The target is a DUF2849 domain-containing protein from Alphaproteobacteria.

Target sequence: MKVITANRLLDGDVVWLGAGNAWVERITMAEVFEGKDAVAGALATGAAAEKNQEVVGVYDTDVTLENGVITPKRLREKIRAAGPTTHPNLGKQAQAVSA

Starting nanobody, numbered sequentially along the chain: EVQLLESGGGEVQPGGSLRLSCAASGFTFSSSPMSWYRQAPGKQREWVSTILTSGLTGYAESVKGRFTISRDNAKNTLYLQMSSLRAEDTAVYYCATYNPFGSGYYYEPPAYWGQGTLVTVKP

Backbone model:
């Protein structure tokens, strides 16, 4: 199982490709792709969004369902998906303004 | 605004079957992953099954091959077909969904829960 991830161009936030080709801010809302053809199609959707300057750095990453939660397999991707509390700097106000 | 209402619980003999339903409102059902959880008396709530927007499904090992999750997006309804029921399946079953918005963790357990429906498998 894979999800497609990128960073939003405008604010740098971590995003995932969701249903209806929308970019979502929570991995729990990401669309999960299985099989080479589905992943290739999703990467093409992400590449089009990158070309349209919506996102940057589009790639796929492996996930599992752990206790009902879409969970990245790799530690780097777990940290990336965990949000602000994995990065103990609680400057949420500053992040919102810079977006 | 998010509302989840479970139904279909009841008493059943071992080896029997039940179908649970969860009526959903207050969010875009077709764009939301949906889950079933259960809580037996004196135990922690445990994951049972999830259905993703893609239609992919996941199951706890204890229910694989016996339970089937499904959804009907036209009716905004989540289902759990339970078969080959055992005494250890006795629990309150909860419908749940995830937070699509707001600040906080980018991944987290379900944010929205129903009131639950009781399933009792008689010894």
């Amino acid at each position: 199982m894979k999800v497609i991830t990128a960073n939003r161009l405008l604010d740098g936030d971590v995003v995932w490709l969701g249903a209806g080709n929308a970019w979502v801010e929570r991995i729990t809302m990401a669309e999960v792709f299985e099989g080479k053809d589905a992943v290739a199609g999703a990467l093409a959707t992400g590449a089009a969004a990158e070309k349209n300057q919506e996102v940057v750095g589009v790639y796929d990453t492996d996930v599992t369902l752990e206790n009902g939660v879409i969970t990245p397999k790799r530690l780097r991707e777990k940290i990336r998906a965990a949000g602000p509390t994995t990065h103990p700097n609680l400057g949420k106000q500053a992040q919102a303004v810079s977006a | 605004e998010v509302q989840l209402l479970e139904s279909g619980g009841g008493e059943v003999q071992p080896g029997g079957s039940l179908r649970l339903s969860c009526a959903a409102s207050g969010f875009t059902f077709s764009s939301s992953p949906m889950s079933w959880y259960r809580q037996a008396p004196g135990k922690q709530r445990e994951w049972v099954s999830t259905i993703l927007t893609s239609g992919l499904t996941g199951y706890a090992e204890s229910v694989k091959g016996r339970f089937t999750i499904s959804r009907d997006n036209a009716k905004n309804t989540l289902y759990l077909q339970m078969s080959s029921l055992r005494a250890e399946d006795t629990a309150v079953y909860y419908c749940a969904t995830y937070n699509p918005f707001g600040s906080g963790y980018y991944y987290e357990p379900p944010a929205y829960w129903g009131q639950g429906t009781l399933v009792t498998v008689k010894p």

Every structure here, and every call on whether binding goes up or down, is computed rather than measured.

The first variant is L56V, which shortens a CDR2 leucine resting on the target's V32. Think of it as a large downgrade to predicted binding. The model can no longer place the nanobody reliably, perhaps because valine falls short of V32 in this setting. The starting design remains the incumbent.

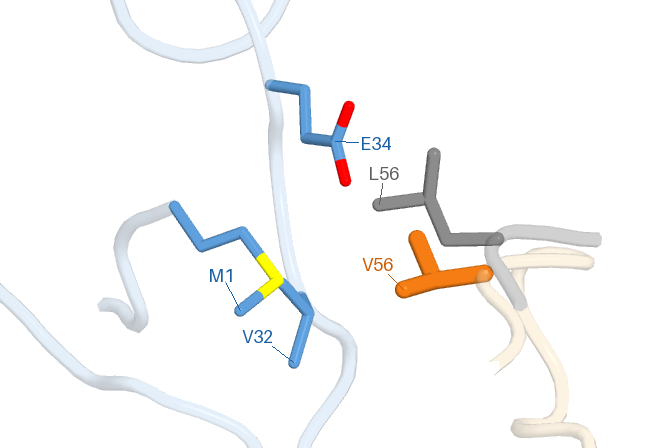
L56V beside target M1, V32 and E34, with the old side chain in gray, the new one in orange and target residues in blue. In every panel, a dashed line is a polar contact in that particular model; the text goes by what most predictions agree on, which may be fewer bonds.

Y98L replaces a CDR3 tyrosine that lies against target T28 and hydrogen-bonds to the backbone of target G68. With this swap applied, binding is expected to be sharply reduced. No convincing complex emerges. Leucine has neither the flat ring nor the hydroxyl, and either could matter here.

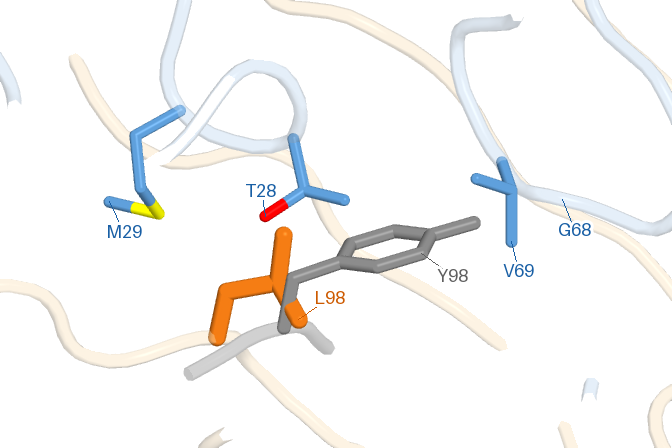
Y98L among target T28, M29, G68 and V69.

Next come P33S and Y107I together. In CDR1, P33 touches target M29, while Y107 in CDR3 nestles among target I27, V69, A81 and A82. Given both swaps, modelled binding drops steeply, and the docking becomes uncertain. Losing proline's rigidity or tyrosine's broad surface could each be responsible.

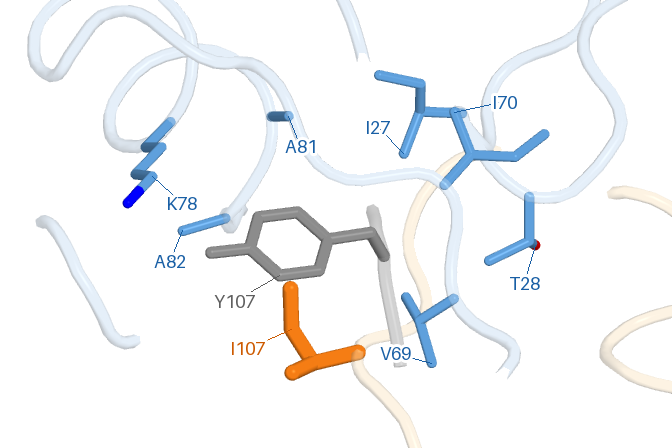
Y107I, with the variant laid onto the earlier pose, near target I27, V69, A81 and A82.

Another pair, S35D and Y107F, changes a CDR1 serine that grazes target G68 and removes the hydroxyl from that same binder tyrosine. This mutant is predicted to bind far less avidly than the incumbent. It has no dependable pose. A carboxylate tucked near the target's backbone could be costly, but I can't separate that from the missing hydroxyl.

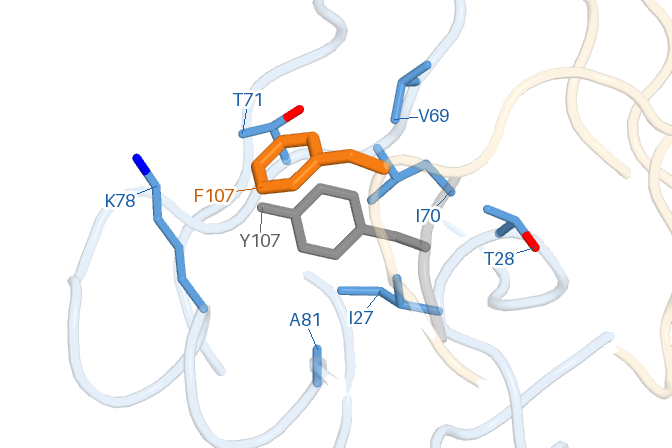
Y107F with target I27, V69, K78 and A81 among its neighbours.

L52F enlarges a CDR2 leucine that sits on target V32 and I70. In the model, this swap seems favorable to binding, and the variant becomes the incumbent. F52 keeps both partners and also reaches target L65, so the ring probably covers this hydrophobic patch more fully. Elsewhere, binder Y107 picks up target P72, while binder N99 loses its backbone hydrogen bond to target R26.

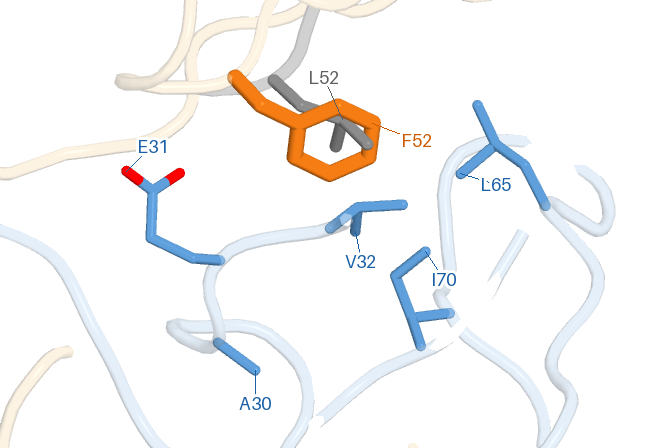
L52F facing target V32, L65 and I70.

On that background, L56V is combined with F101Y. Binder L56 now touches target V32 and E34, and F101 in CDR3 hydrogen-bonds through its backbone to target R26. Think of the pair as a predicted upgrade, with both swaps carried forward. V56 adds target M1 and F33 to its contacts, Y101 keeps the backbone bond, and binder N99 regains its own. Since L56V alone fared so badly, its effect apparently depends on F52, Y101 or both, and neither new swap can take sole credit.

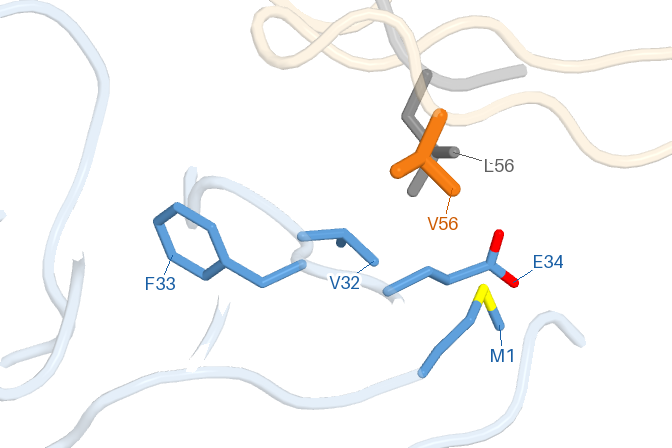
L56V alongside target M1, V32, F33 and E34.

Y98H returns to the binder tyrosine that spans target T28 and the G68 backbone. With histidine there, computed binding is reduced. H98 still meets T28, but the G68 bond goes, as does the one from framework Y37 to the backbone of target N67. A new bond from binder S54 to target E31 doesn't compensate. The smaller ring likely preserves some packing without matching tyrosine's reach.

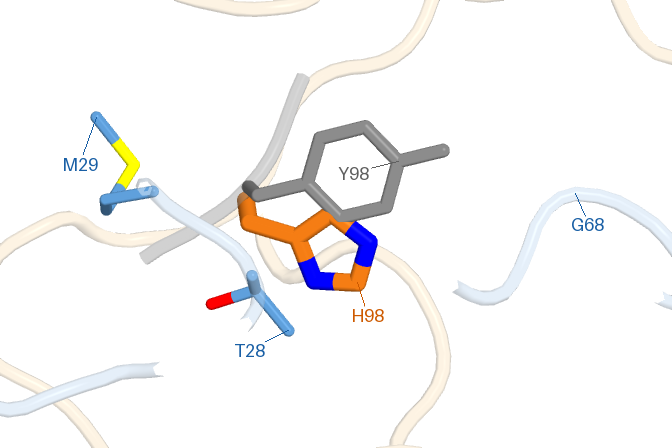
Y98H near target T28, M29 and G68.

P33L with Y98K alters both the binder proline on target M29 and the tyrosine on neighbouring target T28. Predicted binding falls a long way with these two, and the model settles on no clear arrangement. A flexible, charged lysine is probably a poor stand-in for the ring, though the leucine may contribute too.

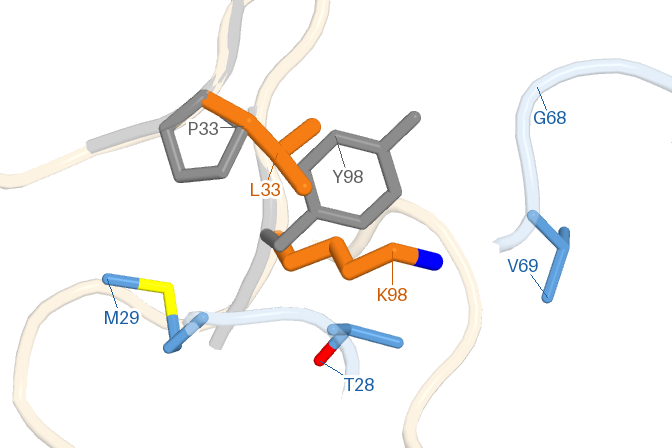
Y98K and P33L, with the variant laid onto the earlier pose, by target T28, M29, G68 and V69.

T50M lengthens a CDR2 threonine lying against target L65, and its companion E108F replaces the CDR3 glutamate that forms a salt bridge with target R26. The double mutant is expected to bind much less avidly than the incumbent. Its placement is too uncertain to read. Phenylalanine cannot pair with arginine's charge, and methionine might also crowd L65.

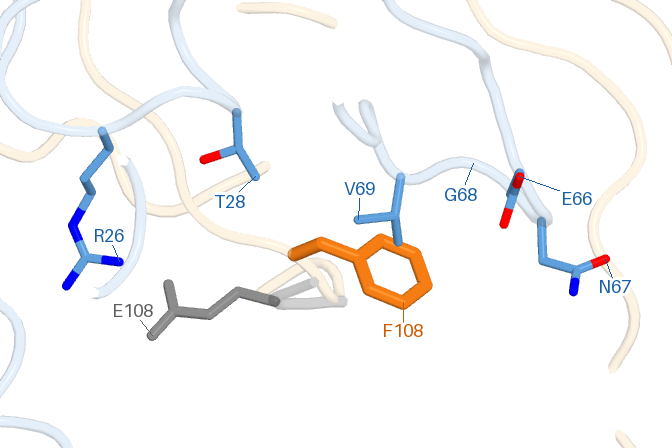
E108F, with the variant laid onto the earlier pose, near target R26, T28, N67 and V69.

T53H swaps a CDR2 threonine that touches target A19. Placed in the incumbent, it appears unfavorable to modelled binding. H53 keeps A19 and even adds target E31, so the contacts don't explain the decline.

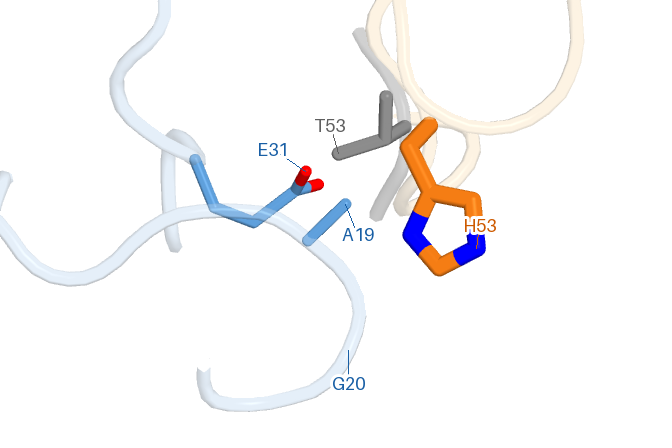
T53H next to target A19, G20 and E31.

N99Q adds a methylene to a CDR3 asparagine that leans on target R26 and bonds to it through the backbone. Count this as a downgrade to predicted binding. The nanobody docks differently, leaving Q99 without a consistent partner. I suspect the shorter side chain helps shape the loop around R26.

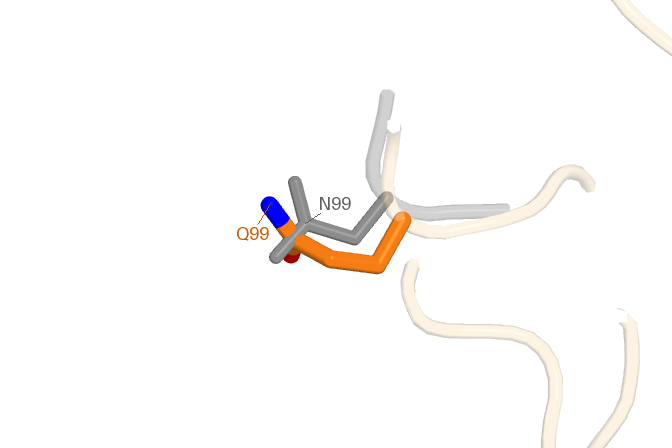
N99Q, with the old binder laid onto the new pose and no target residue close enough to draw.

E108D shortens the binder's acidic partner for target R26. With aspartate in place, binding is predicted to weaken. Yet the salt bridge survives, and binder S54 gains a hydrogen bond to target E31. The contacts give no clear cause, although glutamate's extra length may allow a more relaxed pairing.

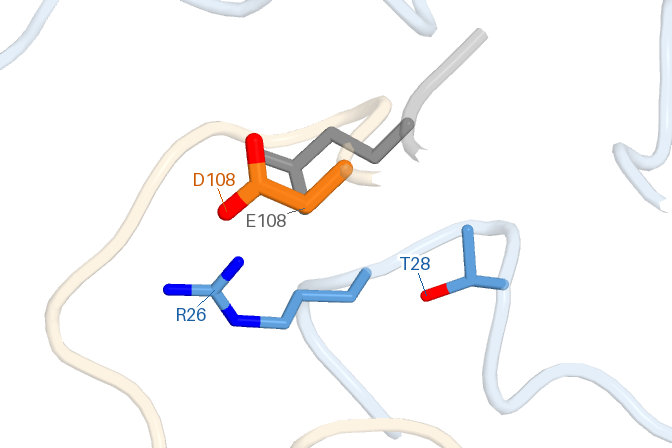
E108D with target R26 and T28.

G58R puts a long, basic side chain on a CDR2 glycine that only brushes target L65. Given this swap, computed binding rises, and we have a new incumbent. R58 lies against target M1 and L65 and forms a salt bridge with target E34, while binder V56 lets go of target M1 and F33. Arginine plausibly suits the spot because its aliphatic stem covers nonpolar surface while its tip reaches an acid.

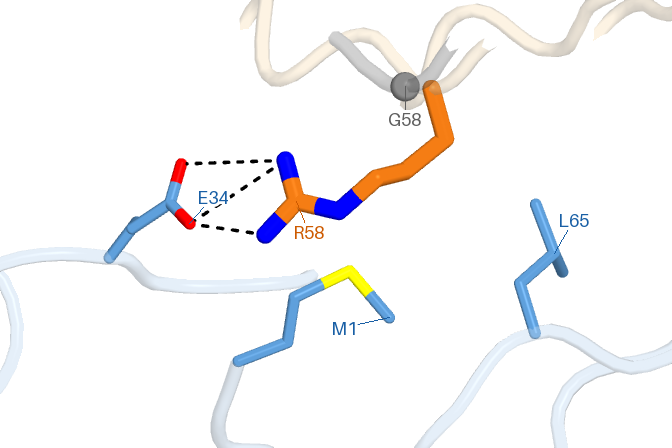
G58R amid target M1, E34 and L65.

G102L also builds on a glycine, this one in CDR3 with its backbone hydrogen-bonded to target R26. By prediction, the mutant should bind less avidly than the incumbent. L102 merely skims target E25 and R26, the bond is gone, and binder N99 no longer rests on R26. The loop probably needs glycine's small size or backbone freedom here.

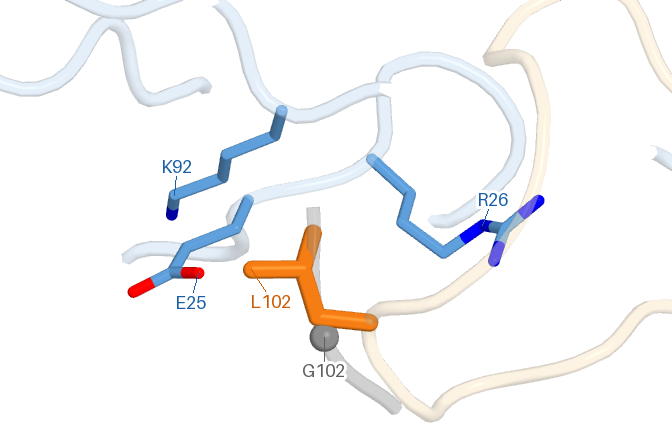
G102L near target E25, R26 and K92.

E108W trades the binder glutamate paired with target R26 for an indole. This swap looks strongly unfavorable to predicted binding, and no trustworthy pose results. Taken with the aspartate and phenylalanine variants, it suggests that the position wants a negative charge at glutamate's length and tolerates aromatic bulk poorly.

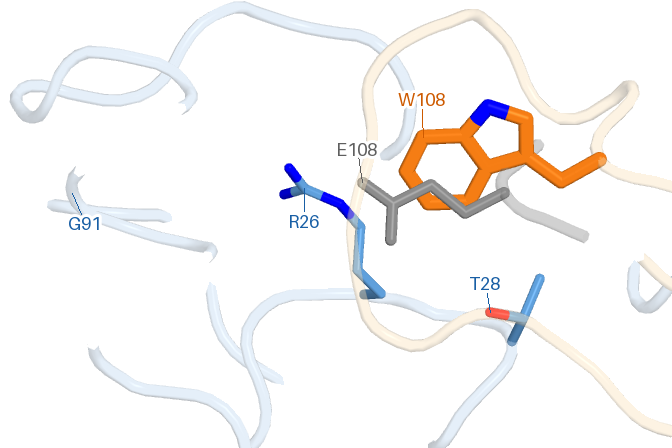
E108W beside target R26, T28 and G91.

S54Y and P100V come together. In CDR2, S54 touches target E31 and hydrogen-bonds to the backbone of target V32, while P100 in CDR3 sits on target M29. Think of these as a major downgrade to modelled binding. The complex is left poorly defined. Tyrosine may not fit where serine approaches the backbone, or valine may loosen CDR3.

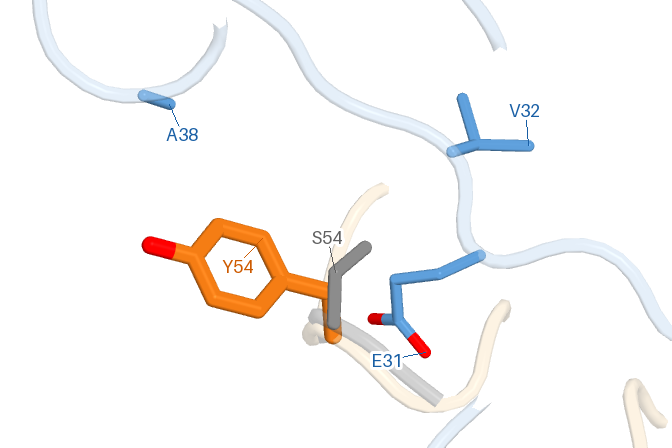
S54Y by target E31, V32 and A38.

Y98N with Y107M removes two CDR3 rings, the first engaging target T28 and G68, the second now resting on target K78. With both applied, expected binding is greatly reduced. The pose shifts: N98 keeps T28 without the G68 bond, and M107 meets target T71. Binder N99, Y101 and E108 all lose interactions with target R26, suggesting that one or both rings help position the whole loop.

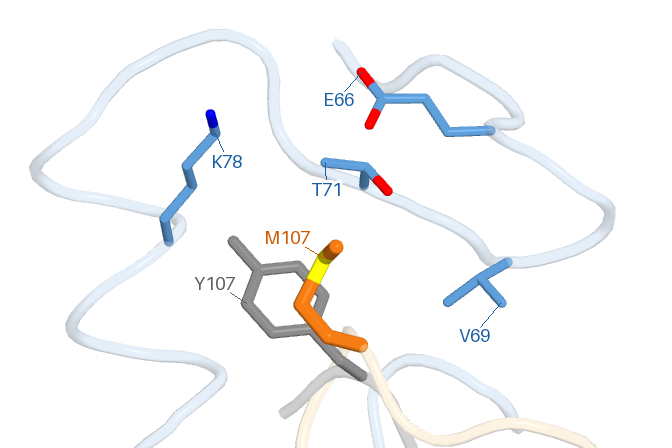
Y107M among target E66, V69, T71 and K78.

G104P replaces a CDR3 glycine in glancing contact with target R26 and T86. Predicted binding drops with this swap. P104 finds no lasting partner, and again binder N99, Y101 and E108 lose their interactions with R26. Proline's restricted backbone likely bends the loop away from the shape that holds the arginine.

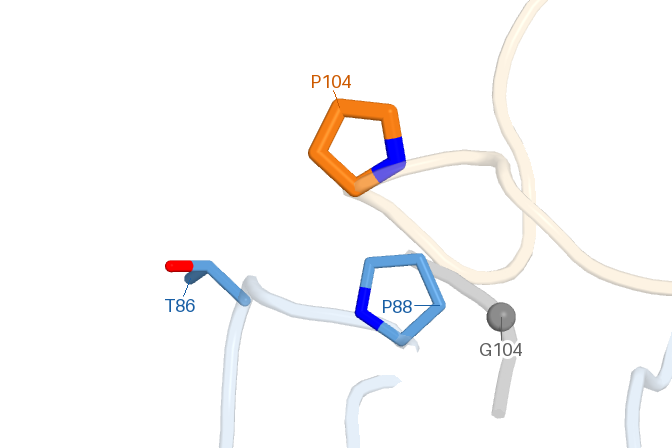
G104P, with the old binder laid onto the new pose, near target T86 and P88.

Y112G strips the side chain from a CDR3 tyrosine that has no consistent contact with the target. The mutant is predicted to bind far less avidly than the incumbent. G112 is likewise unengaged, and the loss of packing between binder N99 and target R26 hardly accounts for so large a fall. The tyrosine may brace CDR3 from within the nanobody.

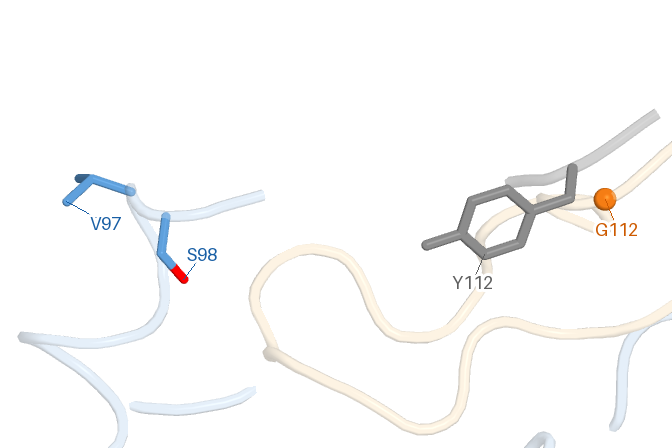
Y112G with target V97 and S98.

The best design overall carries L52F, L56V, G58R and F101Y. It ranks far above the start in predicted binding, although confidence in its modelled interface is only moderate.

Final sequence: EVQLLESGGGEVQPGGSLRLSCAASGFTFSSSPMSWYRQAPGKQREWVSTIFTSGVTRYAESVKGRFTISRDNAKNTLYLQMSSLRAEDTAVYYCATYNPYGSGYYYEPPAYWGQGTLVTVKP

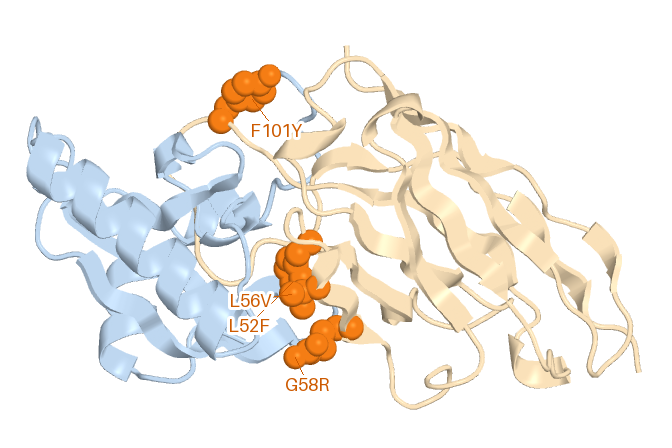
The final complex, with the target in pale blue, the binder in pale orange and the side chains that differ from the start as orange spheres.

The predictions favor a binder that covers the target's V32 and L65 patch with CDR2 and holds target R26 with CDR3. In CDR2, that means an aromatic F52 on the patch and an R58 long enough to reach target E34, with small residues kept at 50, 53 and 54. V56 is supported only in the company of F52 and Y101. Framework W47 and Y37 meet the target around N67, while binder P33 and P100 rest on target M29.

In CDR3, the models prefer tyrosine at 98 to span target T28 and G68, and asparagine at 99, glycine at 102 and a full-length glutamate at 108 around target R26. Binder Y105, Y106 and Y107 add packing on target T86, A82 and K78. They argue against shrinking Y98, lengthening N99, putting histidine at 53, adding bulk at 102 or 108, or stiffening G104. They also favor keeping Y112, which seems to matter without steadily touching the target.